# Shaping an antibody against a MucR family regulator

A glutamate sits in a proline-rich loop of the target, a MucR family transcriptional regulator from Rhodobacterales. The binder facing it is an antibody Fv, made of VH and VL domains.

Target sequence: MSGTGAGDGSGRGLRPRPAVPVETSVTPDYIICLETGRKLVLLRRHLRERLNLTPEEYRRKWGLPPEYPMAAPNYARKRAQIYP

Starting design: VH: EVQLQQSGAELVRPGASVKLSCTASGFTFTNSVYHWVKQRPEQGLEWIGRIYPLLDDIRYAPKFQDKATITADTSSNTAYLQLSSLTSEDTAVYYCTRGKITGSSGVDYWGQGTTLTVSS VL: DIQMTQTTSSLSASLGDRVTISCRASQDVSDYLNWYQQKPDGTVKLLIYYINRLYSGVPSRFSGSGSGTDYSLTISNLEQEDIATYFCQQLGSYPYTFGGGTKVEIK

Folding the sequences together gives this model.
Amino acid sequence: MSGTGAGDGSGRGLRPRPAVPVETSVTPDYIICLETGRKLVLLRRHLRERLNLTPEEYRRKWGLPPEYPMAAPNYARKRAQIYP
Amino acid sequence: EVQLQQSGAELVRPGASVKLSCTASGFTFTNSVYHWVKQRPEQGLEWIGRIYPLLDDIRYAPKFQDKATITADTSSNTAYLQLSSLTSEDTAVYYCTRGKITGSSGVDYWGQGTTLTVSS
Amino acid sequence: DIQMTQTTSSLSASLGDRVTISCRASQDVSDYLNWYQQKPDGTVKLLIYYINRLYSGVPSRFSGSGSGTDYSLTISNLEQEDIATYFCQQLGSYPYTFGGGTKVEIK
């Protein structure tokens, strides 16, 4: 019996599901990682250090737009103001 | 519901400048990236550039770097395209487009277009 | 710059025909490939994004396919309202370039 649920679970649940809806994953102050559910200011660092993913691999995995941010928007803007 | 309302047609002389506007409604302005696109019959569609208002980040196609200035005003939910030193080559329809920063398509709405005519 | 080429600038087909429009990229676009429809009145709408994803509200007779550098838009059952010019656009690398367009007319 190969019915442990992995290949035949409650239907078609083999596709990856994000930790939160993509539409709510970006706010001005933080980004929620779709892999881990963590609220982060620095998504690029988290992807590299915890998941060994590049931003491009992450965007491709989750079908994200090319402009999907890798750092919380307010942090990125404040940093640019401090370090022109 | 979602609307990108562009400013009206413009007739201007060579050498002048013009500022075209694109006002967003029906969604949160800063949750999107706004692009400008030029269309001439013989040249097809050309991407001019885009603004990411939340980051205050602007990118231009190299061809338009010295022709176009893209800005946005978050208080009025409006993106702008300014074109300088106008010539007959600038006669075209100009579209603004948007894409949500989380939307998979990158671009999902187009404004109605603004016709610019540069005539001596 | 990534060059997007639609070699067919214009085509004529009969109502009910299966129509395929091609688009070729000069290099990889990381699957960021959109198709747009521009009606004769100038109205532009997104049809297909991410190569083969149908945008909300777009009729199922539209489909996209392709990989690498070669892409296609297919209209499985051409209708009168499908008279338009169709453009591809890559969003993989700045500048986000468009194909030259393919105008579809009814015979």

All structures and outcomes here are computed, with no binding measurements behind them. Numbering runs sequentially along each chain. Binder residues carry VH or VL; all others belong to the target.

That glutamate is Glu67. At the start it forms a salt bridge with VH Arg50, accepts hydrogen bonds from VL Tyr94 and VL Tyr96, and rests against VH Val33. Nearby, VL Tyr32 covers Pro65 and Pro66, while VH Leu54 and VH Leu55 meet Pro73 in a helix. Each variant is made from the best design so far, called the template, and compared with it.

## 1. VL Y50F

What happens when VL Y50F removes a hydroxyl from CDR-L2?

Prediction: affinity is about the same, and the template stays. The tyrosine only grazes Arg59 and Arg60, while the phenylalanine rests against Gly63. The hydroxyl appears to contribute little.

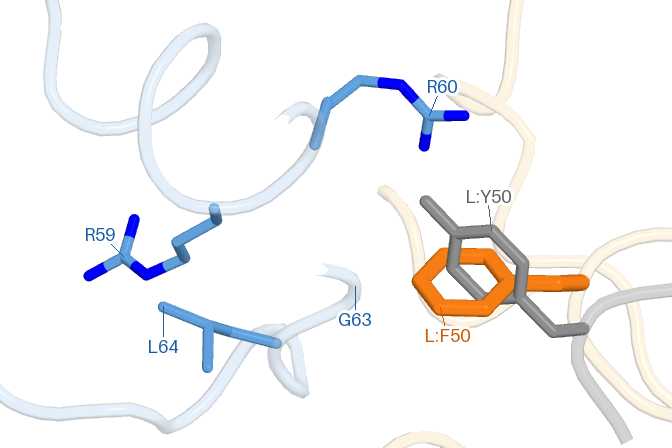
VL Y50F near Arg59, Arg60 and Gly63, with the old side chain gray, the new one orange and target residues blue. Only one of the repeated predictions is pictured each time, with dashes for its possible hydrogen bonds; some don't hold up in repeat predictions, and the text doesn't count them.

## 2. VH Y52Q + VL Y96R

How does the design respond to VH Y52Q + VL Y96R, in CDR-H2 and CDR-L3?

Prediction: the variant is less likely to bind, by the model. VH Gln52 hydrogen-bonds to the backbone of Glu67, which the tyrosine only brushed. VL Arg96 replaces a hydrogen bond to Glu67 with a salt bridge, but VH Arg50 loses its own. The arginines may compete for the carboxylate, though neither substitution is tested alone.

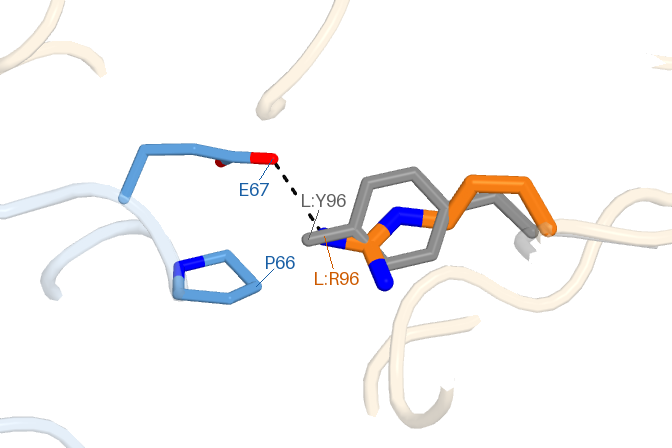
VL Y96R beside Pro66 and Glu67.

## 3. VH Y52L + VL Y96F

What if the same positions take nonpolar side chains, with VH Y52L + VL Y96F?

Prediction: affinity is far lower. The model cannot place the variant reliably, so its contacts are unknown. Phenylalanine lacks the hydroxyl that VL Tyr96 offers Glu67, a plausible cost, but the leucine may also contribute.

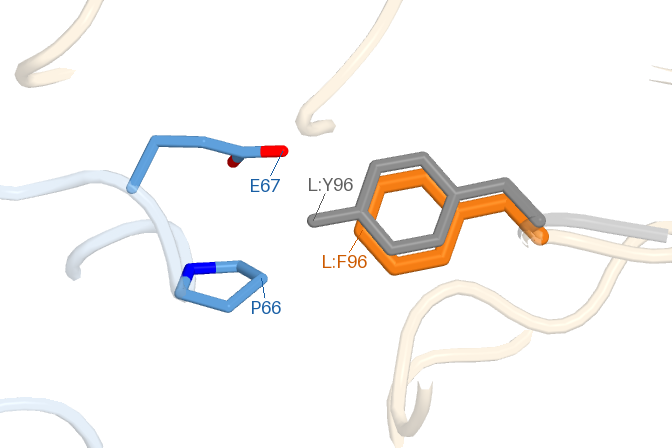
VL Y96F with Pro66 and Glu67.

## 4. VH L55W + VH S104L

What comes of adding bulk to CDR-H2 and CDR-H3 with VH L55W + VH S104L?

Prediction: affinity falls. The tryptophan keeps the leucine's contact with Pro73 and also reaches Pro69. VH Leu104 lies against Gly63 but cannot make the serine's side-chain hydrogen bond to that backbone. The added packing brings no net benefit, and the cost could lie at either position.

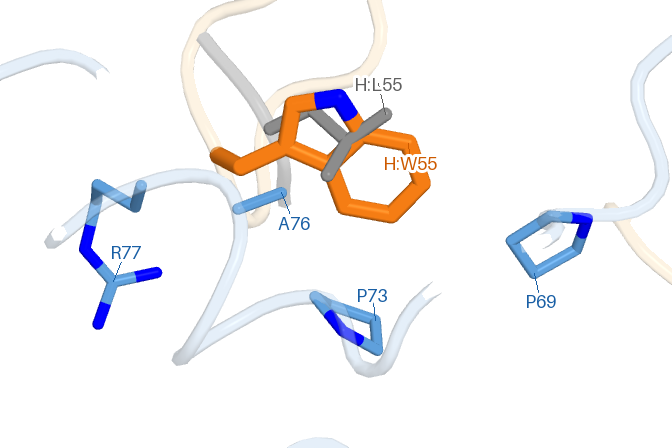
VH L55W among Pro69, Pro73, Ala76 and Arg77.

## 5. VH K100D

What does VH K100D, a charge reversal in CDR-H3, do?

Prediction: binding is more likely, by the model, and this variant becomes the template. Both lysine and aspartate have only marginal contact with Pro65, but their neighbours rearrange. VH Ile101 settles onto Pro65, and VH Ser104 now packs against Gly63 and hydrogen-bonds to it through its backbone instead of its side chain. VH Leu54 loses its hydrogen bond to Arg77, and VH Thr102 leaves Tyr68.

The gain seems indirect, perhaps arising from loop shape or from less positive charge facing an arginine-rich target.

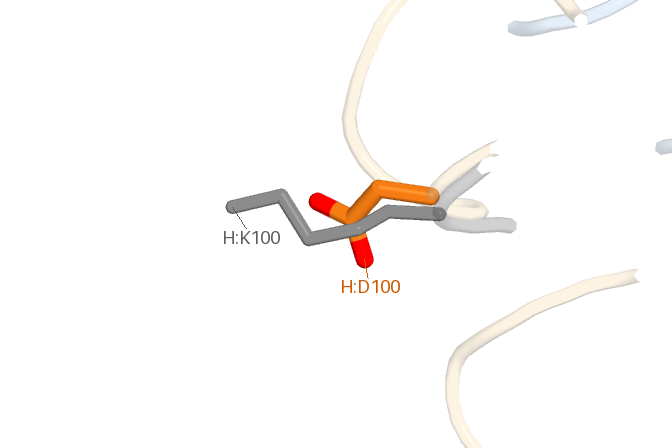
VH K100D, with the old binder laid onto the new pose and no target residue close enough to draw.

## 6. VH S104P

How does CDR-H3 take the rigid proline of VH S104P?

Prediction: affinity is lower, so the template stays. The serine's packing and backbone hydrogen bond with Gly63 give way to faint contact with Gly63, Leu64 and Pro65. The binder shifts, moving VH Ile101 from Pro65 to Glu67 and Pro69. Proline has no backbone NH to donate and restricts the loop, which may be costly in this template.

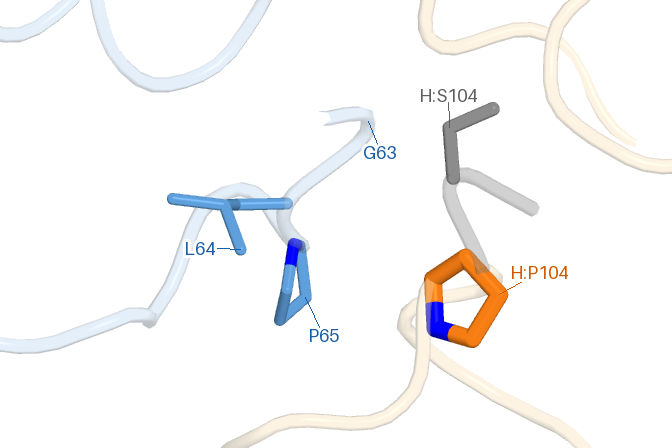
VH S104P beside Gly63, Leu64 and Pro65.

## 7. VH L55D

What follows when VH L55D puts a short acidic side chain in CDR-H2?

Prediction: affinity rises, and the substitution is carried forward. In the template, the leucine touches Val26 and Pro73, and its backbone hydrogen-bonds to Arg77. The aspartate keeps only Pro73. However, VH Pro53 takes over the backbone bond to Arg77, VH Tyr52 meets Pro73 and VH Leu54 reaches Pro28, while CDR-H3 gives up some contacts.

Aspartate may help the loop sit against the helix. Its charge could also suit nearby Arg77, although no salt bridge appears.

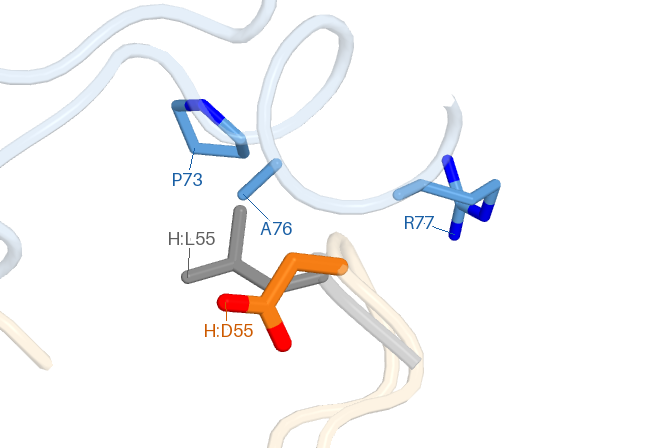
VH L55D near Pro73, Ala76 and Arg77, with the old binder laid onto the new pose.

## 8. VH N31R

What changes when VH N31R gives CDR-H1 a longer reach?

Prediction: the variant is about as likely to bind as the template, which stays. The asparagine has no stable partner, whereas the arginine hydrogen-bonds to the backbone of Glu23. VH Asp56 also meets Arg77, but VH Pro53 loses its bond there, so gains and losses may cancel.

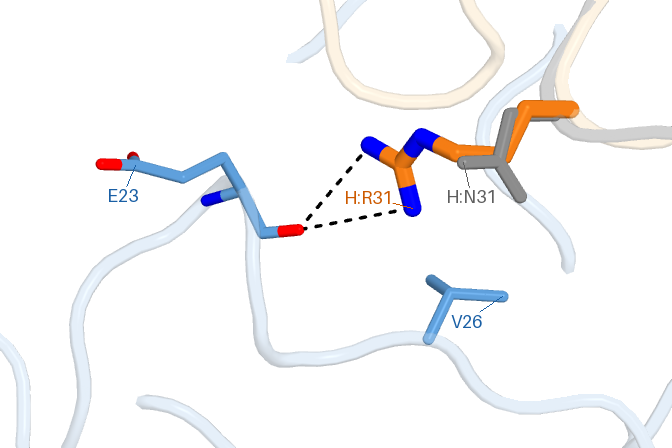
VH N31R near Glu23 and Val26.

## 9. VL Y50T + VL Y96Q

How does VL Y50T + VL Y96Q fare, trading two aromatic rings for smaller polar groups?

Prediction: binding is far less likely, by the model, and no dependable pose emerges. In the template, VL Tyr50 only skims Arg60, while VL Tyr96 both packs against Glu67 and hydrogen-bonds to it. That makes the glutamine the likelier cause, though this pair cannot settle it.

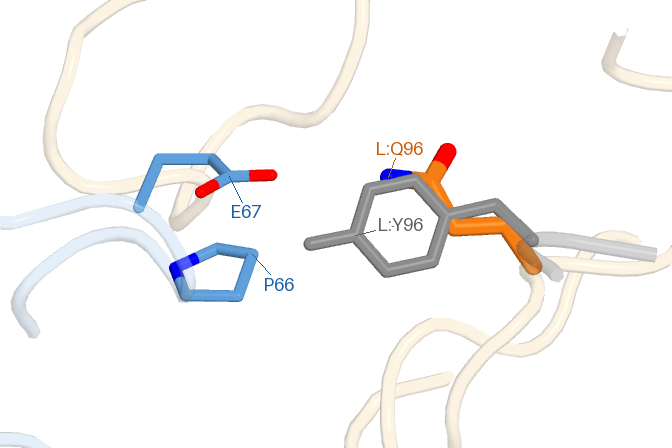
VL Y96Q with Pro66 and Glu67, the variant laid onto the earlier design's pose.

## 10. VH D55Q + VH T102V

What is the effect of VH D55Q + VH T102V, which remove a charge and a hydroxyl?

Prediction: affinity drops. The valine keeps the threonine's packing on Val22, Glu23, Val26 and Tyr68. The glutamine adds Ala76 to the contact with Pro73, but VH Tyr52 leaves Pro73, and the hydrogen bonds from VH Pro53 to Arg77 and VH Ser104 to Gly63 disappear. Losing the aspartate may unsettle CDR-H2, but the valine cannot be ruled out.

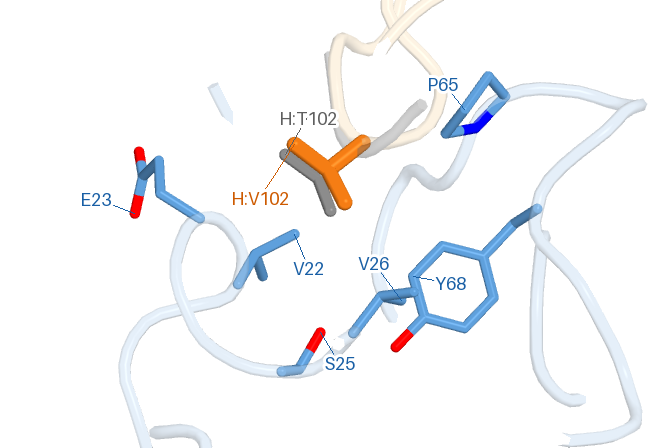
VH T102V among Val22, Glu23, Val26 and Tyr68.

## 11. VL Y96G

What if VL Y96G removes this CDR-L3 side chain altogether?

Prediction: affinity is much lower, with no trustworthy pose. Glycine has neither the ring that lies against Glu67 nor the hydroxyl that bonds to it, and probably leaves a gap beside the glutamate.

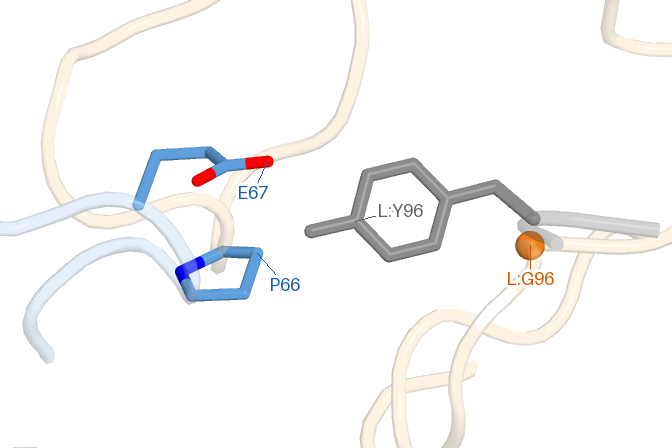
VL Y96G with Pro66 and Glu67, the variant laid onto the earlier design's pose.

## 12. VL L91I

What does VL L91I, a swap between isomers in CDR-L3, bring?

Prediction: this variant is much less likely to bind, by the model. Leucine packs against Pro66, but isoleucine hardly reaches it, and the pose moves. Isoleucine branches closer to the backbone, which suggests that shape matters here as well as hydrophobicity.

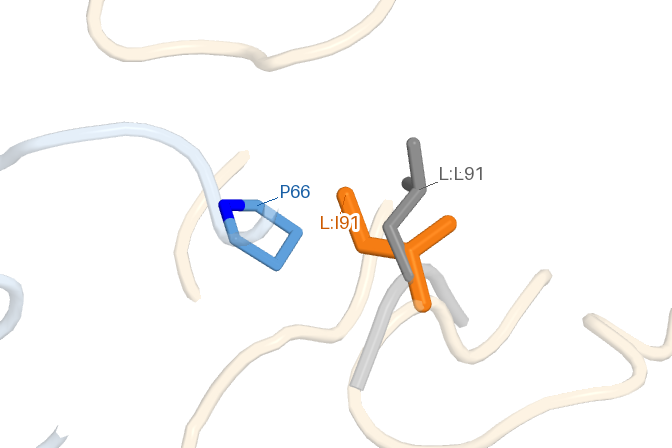
VL L91I next to Pro66.

## 13. VL Y96Q

How does VL Y96Q behave on its own?

Prediction: affinity falls steeply, and again the model finds no reliable placement. This substitution is therefore enough to produce a loss like that of variant 9. Glutamine can donate hydrogen bonds, but apparently cannot replace the tyrosine's reach and flat packing surface at Glu67.

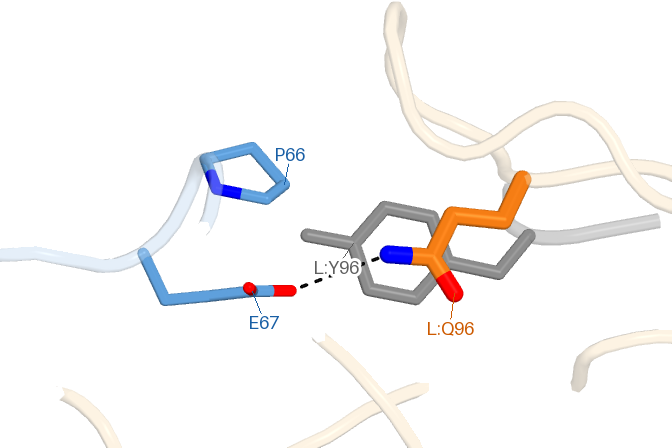
VL Y96Q alongside Pro66 and Glu67.

## 14. VH D55I

What happens when VH D55I returns a hydrophobic side chain to this CDR-H2 position?

Prediction: affinity is lower, and the aspartate stays. Isoleucine keeps Pro73 and adds packing on Arg77, yet VH Pro53 loses its backbone bond to that arginine and VL Tyr96 no longer packs on Glu67. As with tryptophan and glutamine, a larger side chain that touches more does not improve the design.

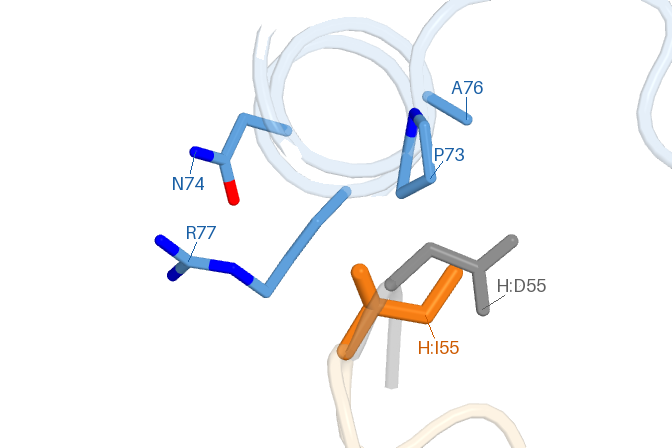
VH D55I near Pro73, Ala76 and Arg77.

## 15. VH D56G + VH S104P

What results from VH D56G + VH S104P, loosening CDR-H2 while stiffening CDR-H3?

Prediction: the variant is more likely to bind, by the model, and becomes the template. VH Asp56 only brushes Arg77, and the glycine has no lasting contact. The proline gives up the serine's hydrogen bond to Gly63 and lightly touches Gly63, Leu64 and Pro65.

These contacts do not explain the gain. The same proline lowers predicted affinity in variant 6, so the difference may come from the glycine, the VH Asp55 now present, or the combination.

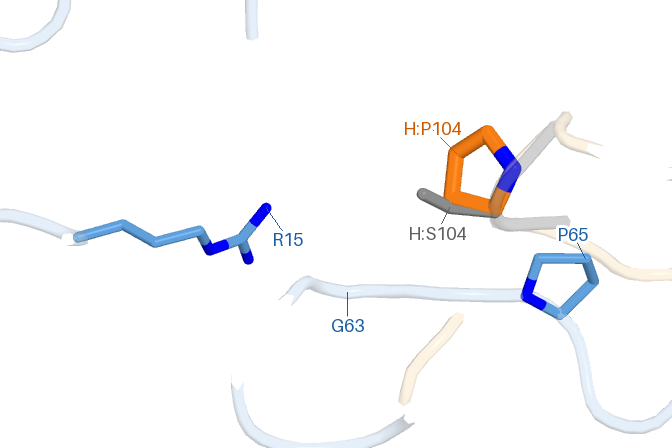
VH S104P with Arg15, Gly63 and Pro65.

## The resulting design

The best design overall carries VH K100D + VH L55D + VH D56G + VH S104P. Its predicted affinity is far higher than the starting design's, and its interface is modelled with confidence.

Final sequence: VH: EVQLQQSGAELVRPGASVKLSCTASGFTFTNSVYHWVKQRPEQGLEWIGRIYPLDGDIRYAPKFQDKATITADTSSNTAYLQLSSLTSEDTAVYYCTRGDITGPSGVDYWGQGTTLTVSS VL: DIQMTQTTSSLSASLGDRVTISCRASQDVSDYLNWYQQKPDGTVKLLIYYINRLYSGVPSRFSGSGSGTDYSLTISNLEQEDIATYFCQQLGSYPYTFGGGTKVEIK

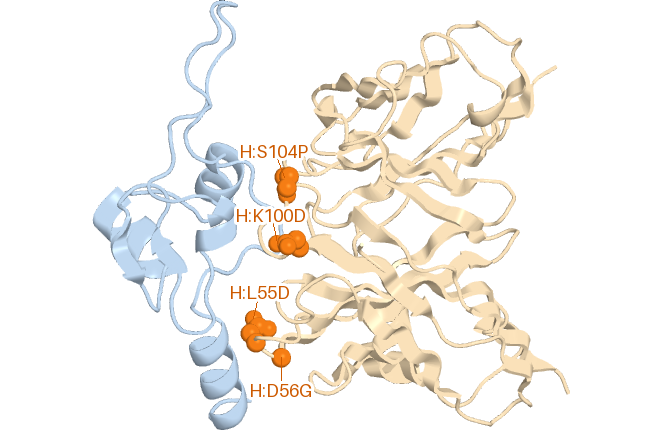
The whole final complex, with the target pale blue, the binder pale orange and side chains that differ from the start as orange spheres.

## What this target wants

The predictions favor surrounding Glu67 with a positive charge at VH Arg50, hydroxyl-bearing rings at VL Tyr94 and VL Tyr96, and nonpolar packing from VH Val33 and VH Ile101. The evidence is strongest for VL Tyr96, since every variant replacing it fares worse. Beside it, Pro66 prefers leucine to isoleucine at VL position 91, while VL Tyr32 covers Pro65 and Pro66 and hydrogen-bonds to the backbone of Leu64.

At the helix, the model favors a short, acidic VH Asp55, with VH Tyr52 and VH Leu54 sharing Pro73 and the CDR-H2 backbone bonding to Arg77. Compact VH Thr102 fits against Val22, Glu23, Val26 and Tyr68. Aspartate is preferred to lysine at VH position 100, and VH Pro104 is supported only alongside VH Asp55 and VH Gly56.

The predictions argue against losing VL Tyr96, reshaping VL Leu91 or enlarging VH Asp55, and an added contact is no gain if it displaces an existing one.